Interviewer: What part of the target does this minibinder cover?

Designer: The target is the UPF0235 protein Dthio_PD3098 from Desulfonatronospira, possibly just one domain of it. The site spans an exposed strand, its neighboring strands, and nearby helices and loops.

Interviewer: Here is the target sequence: MQADELIMPLRGQGLIRYSDTCMQFLERLDPETWILRVVLKPGADRDEVLGIHAGRLKISVKAPPVDGKANKALCIFLSRSLGIRKKQVWIQRGLQSRNKDLIVSGVAGTVFNALKHVQ

And here is the starting binder, 75 residues long: GFIYQEFDGKPQAAKDKETGKLYYLDKNGNWVKFKKDRLEEQARNLGIKDPKQRKELLDNMLMQFDLDDDDDDDQ

Structure prediction before any mutation:
């Protein structure tokens, strides 16, 4: 466990984020606003959650990685998977990268339980 | 409140979470409202100098604008 992943000041073990051990790909900005950390696989056979890779939720989309099509497909897929509006999903970082940080707004943290069902 | 989009760790675009309105950072350091119908003017006014990065910022702003339109489309 890297000490920089810890929030709580603990002697001999560094800081431990009490709530982070179950959802490494999720960071809370406020009660209804979250950062969702993703690694995107474009050009796949289907849109689906593939699991967790290096602390990011791995998501495939059918759309090719050109002219923002994969990014749009990702936002649509997430809005449908979470049962929220498309405008509640906003790519904060990684427009040109497989590794993306998305803002998801207007939701409680329990909405992300829909993404835990990864096989 | 506002959420931001970053290039090289620096905020270059913003969205008002309450209204859905989009803004970009201009070459003078001012936040300016994004208008879908003024793309060429806005491309020249962006603070980012690299043409590829400017295109990427604009493409993302258009994508977000299209997503907002799609929220009401049962078309």
């Amino acid at each position: 466990m890297q000490a920089d992943e810890l929030i709580m000041p603990l002697r001999g073990q560094g800081l431990i984020r009490y709530s982070d051990t179950c959802m490494q790909f999720l960071e809370r900005l406020d009660p209804e606003t979250w950062i969702l950390r993703v690694v995107l696989k474009p050009g796949a056979d289907r849109d689906e959650v593939l699991g967790i890779h290096a602390g990011r939720l791995k998501i495939s989309v059918k759309a090719p990685p050109v002219d923002g099509k994969a990014n749009k497909a990702l936002c649509i897929f997430l809005s449908r998977s979470l049962g929220i509006r498309k405008k509640q999903v906003w790519i904060q970082r990684g427009l040109q990268s497989r590794n993306k940080d998305l803002i998801v707004s207007g939701v409680a943290g329990t909405v992300f339980n829909a993404l835990k069902h990864v096989q | 409140g506002f959420i931001y989009q970053e290039f090289d760790g620096k905020p270059q675009a913003a969205k008002d979470k309450e209204t859905g309105k989009l803004y970009y950072l201009d070459k003078n350091g001012n936040w300016v409202k994004f208008k879908k119908d003024r793309l060429e003017e806005q491309a020249r006014n962006l603070g980012i100098k690299d043409p590829k990065q400017r295109k990427e910022l604009l493409d993302n702003m258009l994508m977000q604008f299209d997503l907002d339109d799609d929220d009401d489309d049962d078309q």

How should we read the results?

Designer: All structures and binding outcomes here come from computation, and none from measurement. Each design makes swaps in the baseline, the best binder so far. The starting one has no reliably predicted position on the target.

Interviewer: Take E6D/N60R, in the binder's first strand and second helix. What happens?

Designer: Neither original residue has contacts we can trust. The design ranks worse and still finds no settled position, so there is no structural explanation to offer.

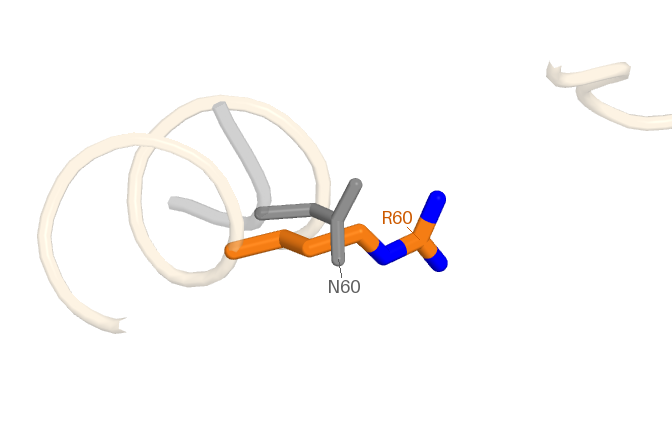
The N60R site, with no target residue near enough to draw; close-ups show old side chains gray, new ones orange and target residues blue. The close-ups each come from a single predicted structure, whose polar contacts are dashed; a bond that most other predictions lack is treated as absent in the text.

Interviewer: And K55A/Q64P, both in the second helix?

Designer: Again the original contacts are unknown. The pair is computed to be unfavorable, and placement stays uncertain. Proline tends to disrupt helices, which may contribute.

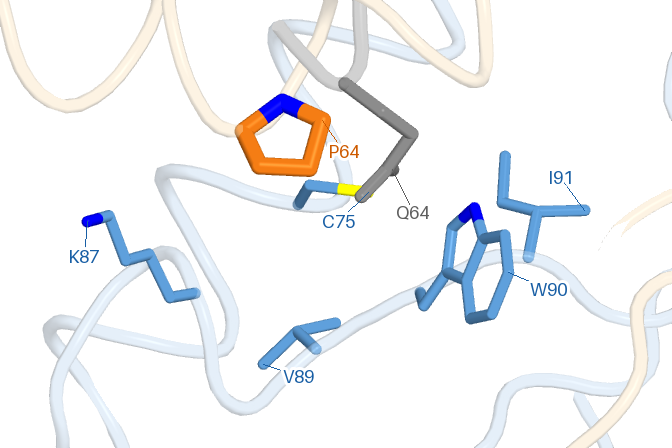
Q64P with target Cys75, Lys87, Val89, Trp90 and Ile91.

Interviewer: What about I3H/N60Y, in the first strand and second helix?

Designer: From that same unplaced start, this design ranks better and becomes the baseline. It now has a defined position. Binder His3 rests against target Trp90 and Ile103. Binder Tyr60 meets target Trp90, Ile91 and Leu95 and hydrogen-bonds to the Ile91 backbone. Both rings plausibly suit this exposed hydrophobic patch, though their contributions can't be separated.

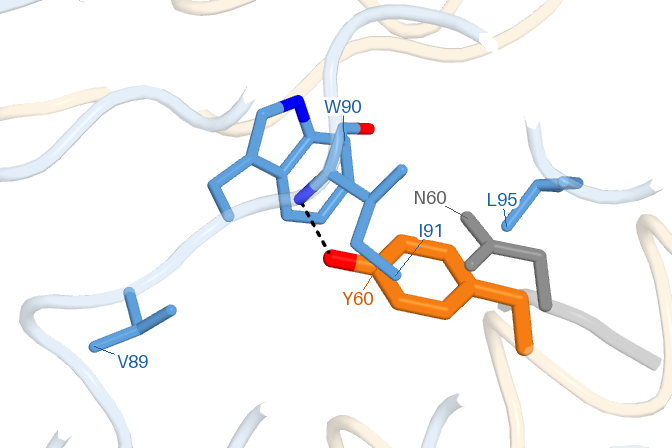
N60Y with target Val89, Trp90, Ile91 and Leu95.

Interviewer: What does E6M/K15Y replace?

Designer: Binder Glu6 pairs backbone to backbone with target Gln92 and forms a salt bridge with Arg93. Binder Lys15, in the second strand, lies against target Trp90 and hydrogen-bonds to the Lys87 backbone. The design ranks far worse, and its placement becomes unreliable. Methionine cannot make the salt bridge, and tyrosine may fit poorly where the flexible lysine reaches.

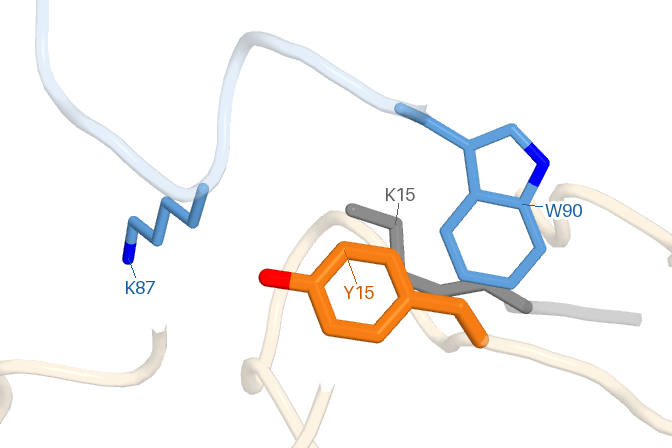
K15Y with target Lys87 and Trp90.

Interviewer: And that tyrosine in another pairing, Y4F/K15Y?

Designer: Binder Tyr4 hydrogen-bonds to target Trp90 through its backbone, while Lys15 sits as just described. This is computed to be strongly unfavorable, again without a dependable position. Phenylalanine has the same backbone, so suspicion falls on the shared K15Y, though Y4F is not cleared.

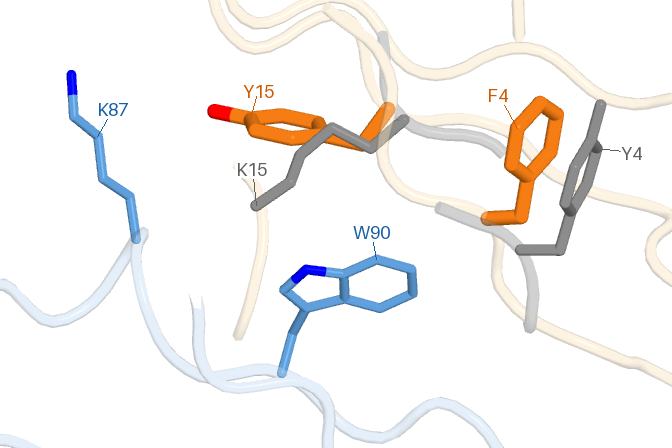
Y4F/K15Y with target Lys87 and Trp90.

Interviewer: How about L57Y/Y60I, in the second helix?

Designer: Binder Leu57 only grazes target Leu95, while Tyr60 spans Trp90, Ile91 and Leu95. The design ranks worse. Tyr57 still only grazes, and Ile60 keeps Leu95 but loses the rest, including the hydrogen bond. Binder Asp70 gains contact with target Lys86, but polar links to target Asp67, Asn71 and Gln96 disappear. Isoleucine is probably too short to replace the ring.

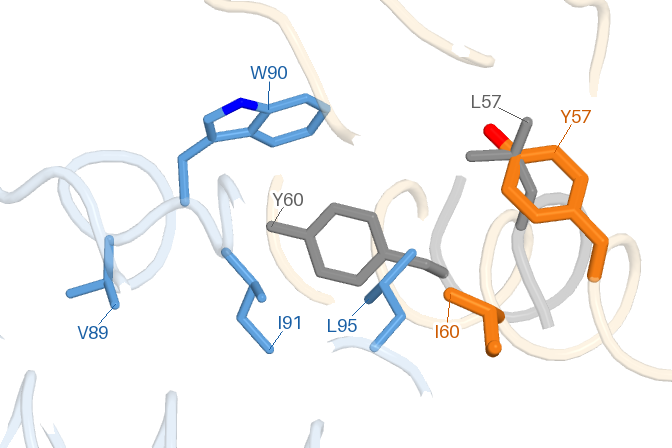
L57Y/Y60I with target Val89, Trp90, Ile91 and Leu95.

Interviewer: What of L67Y/D73W, toward the binder's tail?

Designer: Binder Leu67 leans on target Lys86, and the loop residue Asp73 brushes Arg85. The ranking is essentially unchanged, so the baseline stays. Tyr67 keeps the Lys86 contact, Trp73 reaches target Ile76 and Lys86, and binder Gln53 settles against target Gln96. Extra contact at this edge apparently adds little.

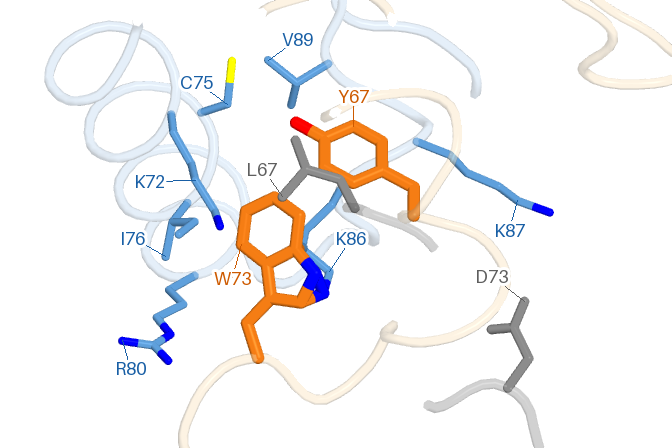
L67Y/D73W with target residues including Ile76, Lys86 and Lys87.

Interviewer: And E6Y/A14F, in the first two strands?

Designer: Binder Glu6 has its backbone pairing and salt bridge, and Ala14 is just within reach of target Trp90. This one ranks about level. Tyr6 keeps the pairing and lies along target Gln92 and Arg93, while Phe14 remains marginal. Binder Gln5 loses target Trp90, and binder Asp59 meets target Asp67. The salt bridge seems dispensable, perhaps because a ring against arginine compensates.

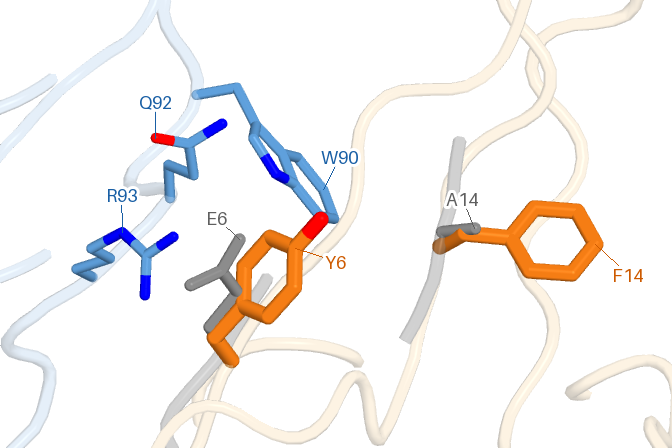
E6Y/A14F with target Trp90, Gln92 and Arg93.

Interviewer: How does Y4K/D69F fare?

Designer: Binder Tyr4 has its backbone bond to target Trp90, and the loop residue Asp69 has no lasting partner. The design ranks worse. Lys4 keeps the bond, and Phe69 stays unengaged. Binder Gln64 gains a hydrogen bond to the target's Val89 backbone, while binder Lys52 loses one to target Gln96. These contacts don't clearly explain the drop.

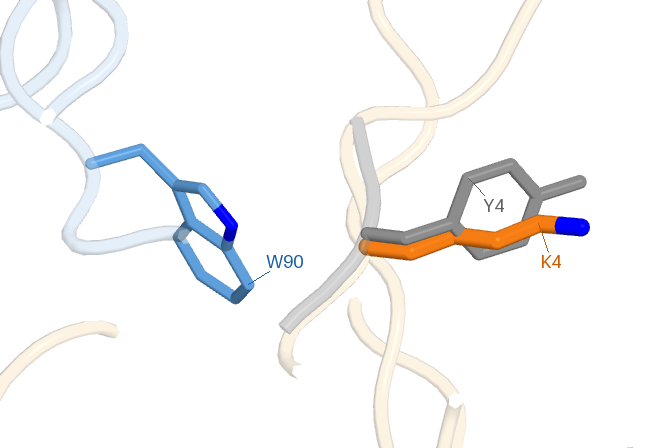
Y4K with target Trp90.

Interviewer: What about Q53G/D73W?

Designer: Binder Gln53, in the second helix, skims target Gln96, and Asp73 skims Arg85. The pair ranks far worse and cannot be placed with confidence. Since D73W was tolerated alongside L67Y, glycine is the likelier cause, perhaps by loosening the helix.

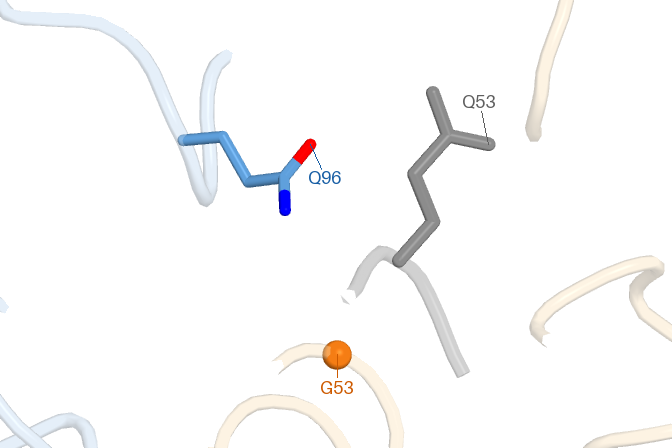
Q53G with target Gln96.

Interviewer: And K15F/D59N?

Designer: Binder Lys15 bonds to the target's Lys87 backbone, and binder Asp59 sits near the like-charged target Asp67. The result is computed to be unfavorable. Asn59 meets Asp67 without that repulsion, and Phe15 touches Lys87 and Trp90 but makes no hydrogen bond. Binder Glu56 also loses target Asn71 and Leu95. Every design with a ring at position 15 has fallen back, suggesting that lysine's slender chain and charged tip suit this spot.

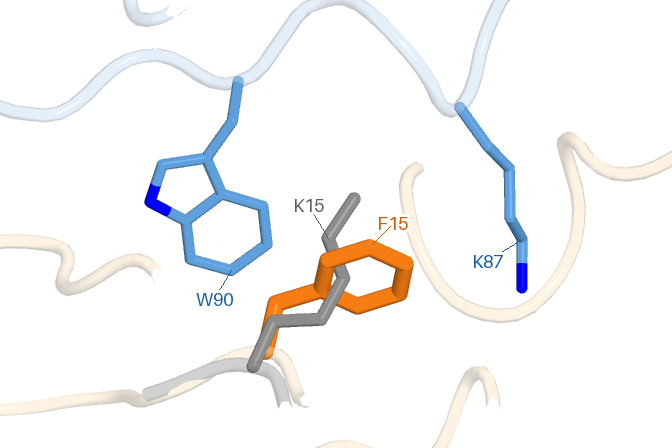
K15F with target Lys87 and Trp90.

Interviewer: What happens with Q5L/D69N?

Designer: Binder Gln5, in the first strand, lies against target Trp90 and Leu95, while Asp69 has no regular contact. This design ranks far better and is the new baseline. Leu5 touches the same residues, and Asn69 remains free. Binder Gln64 now hydrogen-bonds to the target's Val89 backbone, and binder Gln53 meets target Gln96. Leucine probably suits those hydrophobic neighbors better than a polar amide does, although removing the charge at 69 may also help.

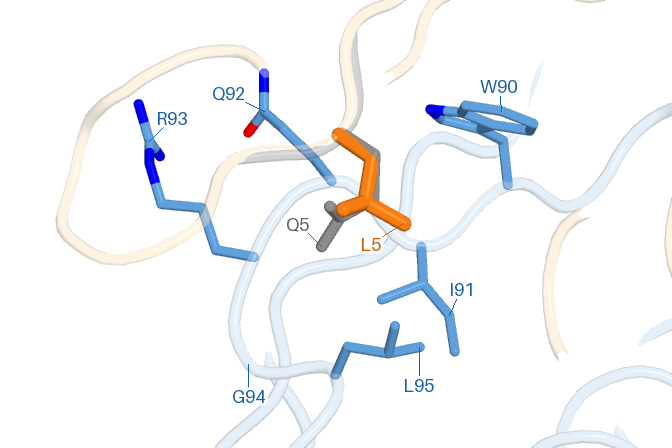
Q5L with target Trp90 through Leu95.

Interviewer: From there, what about the conservative pair Y4F/L5I?

Designer: Binder Tyr4 supplies its backbone bond, and Leu5 covers target Trp90 and Leu95. The design ranks far worse. Phe4 and Ile5 retain those contacts, though binder Gln64 loses its bond to target Val89. The size of the drop is not obvious from that. Isoleucine's branching may fit poorly, or the Tyr4 hydroxyl may matter, since every design replacing that tyrosine has lost ground.

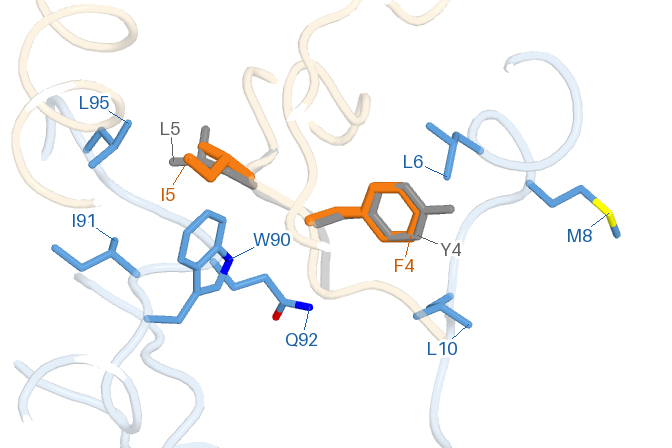
Y4F/L5I with target residues including Trp90, Ile91, Gln92 and Leu95.

Interviewer: And Y60D/Q64D, on one face of the second helix?

Designer: Binder Tyr60 and Gln64 both touch target Trp90, and they hydrogen-bond to the backbones of Ile91 and Val89, respectively. The swaps are computed to be highly unfavorable, leaving no trustworthy position. Short, charged aspartates would cover little of the hydrophobic patch and cannot normally donate hydrogen bonds to backbone carbonyls.

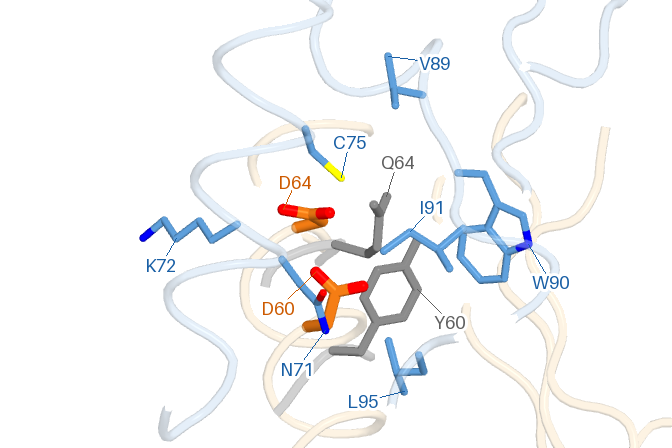
Y60D/Q64D with target residues including Val89, Trp90, Ile91 and Leu95.

Interviewer: How about Y60F/L67E?

Designer: Binder Tyr60 combines ring contacts with its hydrogen bond, and Leu67 rests on target Lys86. The design ranks worse. Phe60 keeps the ring contacts but lacks the bond, and Glu67 finds no stable partner despite the nearby lysine. Binder Met63 gains target Cys75, and binder Asp68 forms a salt bridge with target Lys87, but these apparently don't offset the losses.

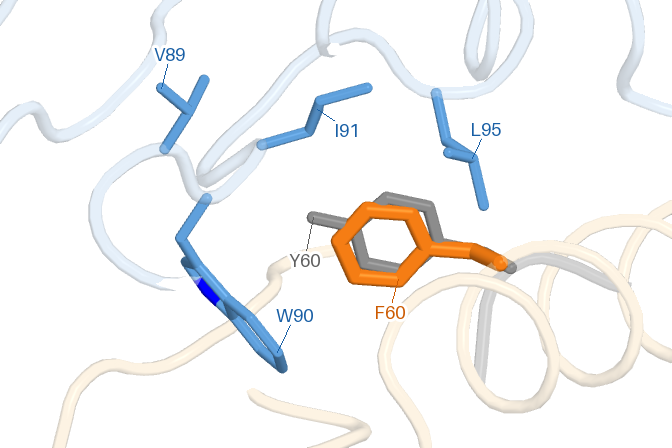
Y60F with target Val89, Trp90, Ile91 and Leu95.

Interviewer: What does L5H/Q64I do?

Designer: Binder Leu5 and Gln64 both contact target Trp90, with Leu5 also on Leu95 and Gln64 bonded to the Val89 backbone. This ranks far worse, and the placement is no longer credible. Histidine brings polarity back to a hydrophobic spot, and isoleucine cannot make the side-chain hydrogen bond. Either could be responsible.

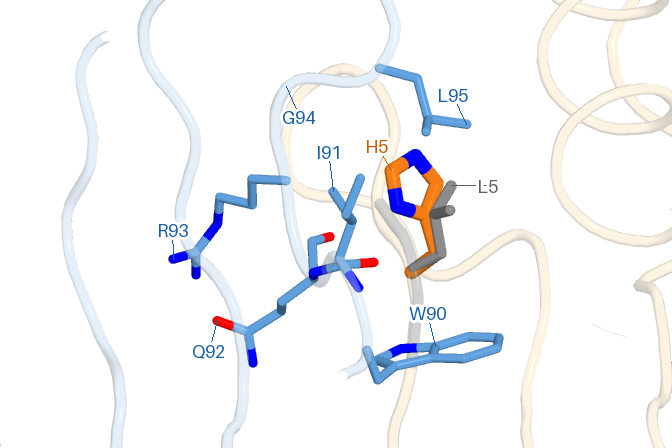
L5H with target Trp90 through Leu95.

Interviewer: And H3F/M63I?

Designer: Binder His3 sits against target Trp90 and Ile103, and Met63, in the second helix, against target Lys72. The ranking hardly moves, and the baseline is kept. Phe3 adds target Thr33 and Ser105, while Ile63 keeps Lys72 and adds Gly68. Both positions seem to accept similar side chains, with no net reward for the wider contact.

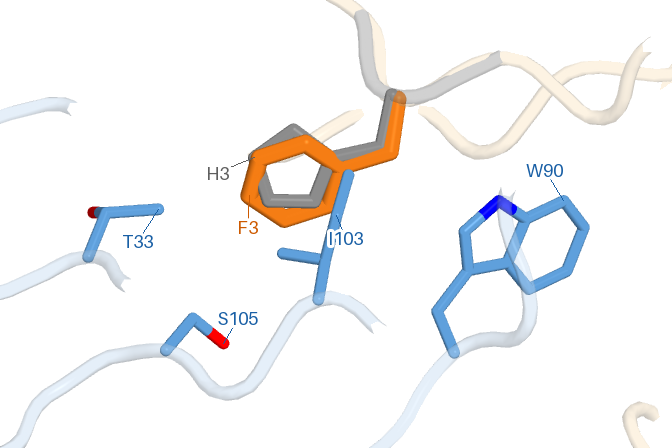
H3F with target Thr33, Trp90, Ile103 and Ser105.

Interviewer: What about L22V/Y60F?

Designer: Binder Leu22, in the third strand, touches target Trp90, and Tyr60 bonds to the Ile91 backbone. The pair is computed to be unfavorable. Val22 still reaches Trp90, and Phe60 again keeps the ring contacts without the hydrogen bond. That recurring loss points to the hydroxyl, although Y60F never appears alone and the smaller valine may contribute.

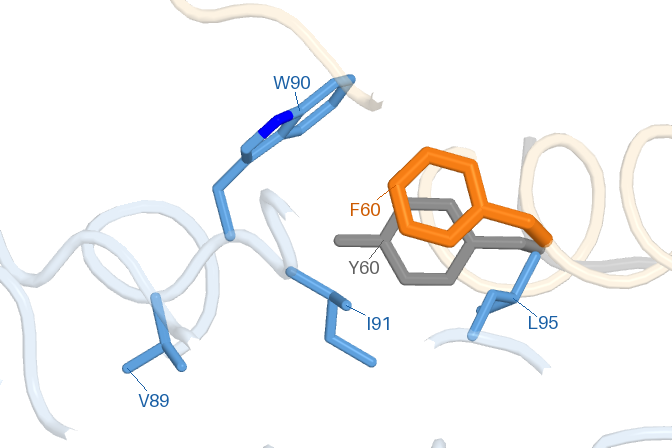
Y60F, here paired with L22V, with target Val89, Trp90, Ile91 and Leu95.

Interviewer: And F7I/E56A?

Designer: Binder Phe7, in the first strand, and Glu56, in the second helix, both lie against target Leu95 and Gln96. The design ranks better and takes over as the baseline. Ile7 only brushes Leu95, while Ala56 keeps both partners. Binder Leu57 now settles onto target Leu95, and binder Gln53 leaves Gln96. Smaller side chains may let the helix seat more snugly on this loop, and alanine favors helices and removes a charge beside the leucine.

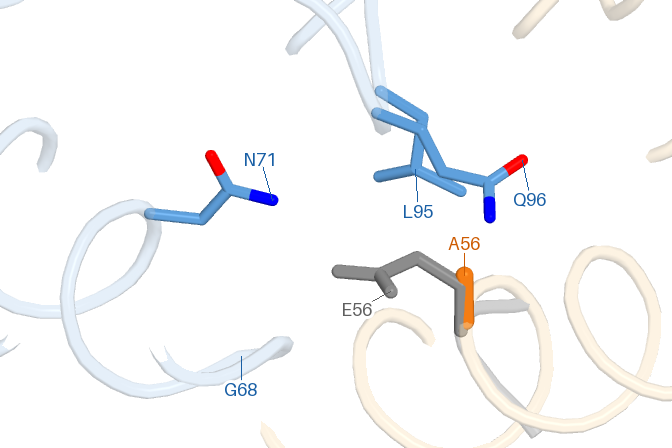
E56A with target Gly68, Asn71, Leu95 and Gln96.

Interviewer: Which design comes out best overall?

Designer: That latest one, carrying I3H/Q5L/F7I/E56A/N60Y/D69N. It ranks far better than the start and has a confidently predicted interface, though whether it really binds is unknown.

Its sequence is: GFHYLEIDGKPQAAKDKETGKLYYLDKNGNWVKFKKDRLEEQARNLGIKDPKQRKALLDYMLMQFDLDNDDDDDQ

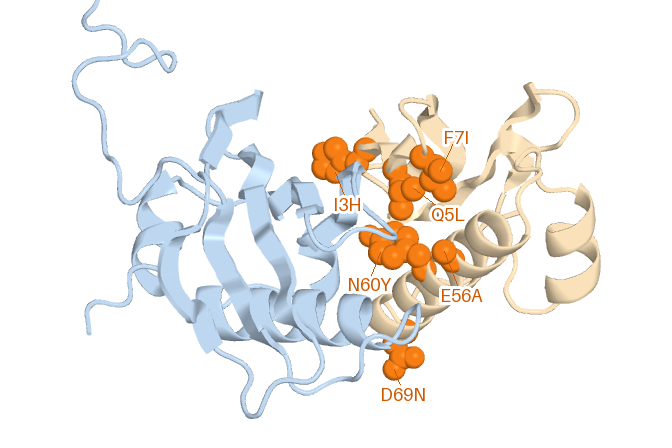
The whole final complex, with the target pale blue, the binder pale orange and side chains that differ from the start as orange spheres.

Interviewer: So what does this target want from a binder?

Designer: The predictions favor surrounding target Trp90 and Leu95 while hydrogen-bonding to the exposed backbone nearby. The binder's first strand pairs with the target through the backbones of Tyr4 and Glu6, with a ring at position 3 and leucine at 5. Leu22 adds cover for Trp90. Binder Tyr60, Gln64 and Lys15 each combine contact with Trp90 and a hydrogen bond to the target backbone, at Ile91, Val89 and Lys87, respectively. Around target Leu95, the favored arrangement is a small Ala56 beside Leu57, with isoleucine at 7.

Binder positions 6, 63 and 73 appear more forgiving, and 67 accepts leucine or tyrosine. The predictions argue against rings at 15, replacing Tyr4 or Leu5, losing the hydroxyl at 60, aspartates at 60 and 64, and glycine or proline in the second helix. Because the swaps all come in pairs, each single-position preference remains an inference.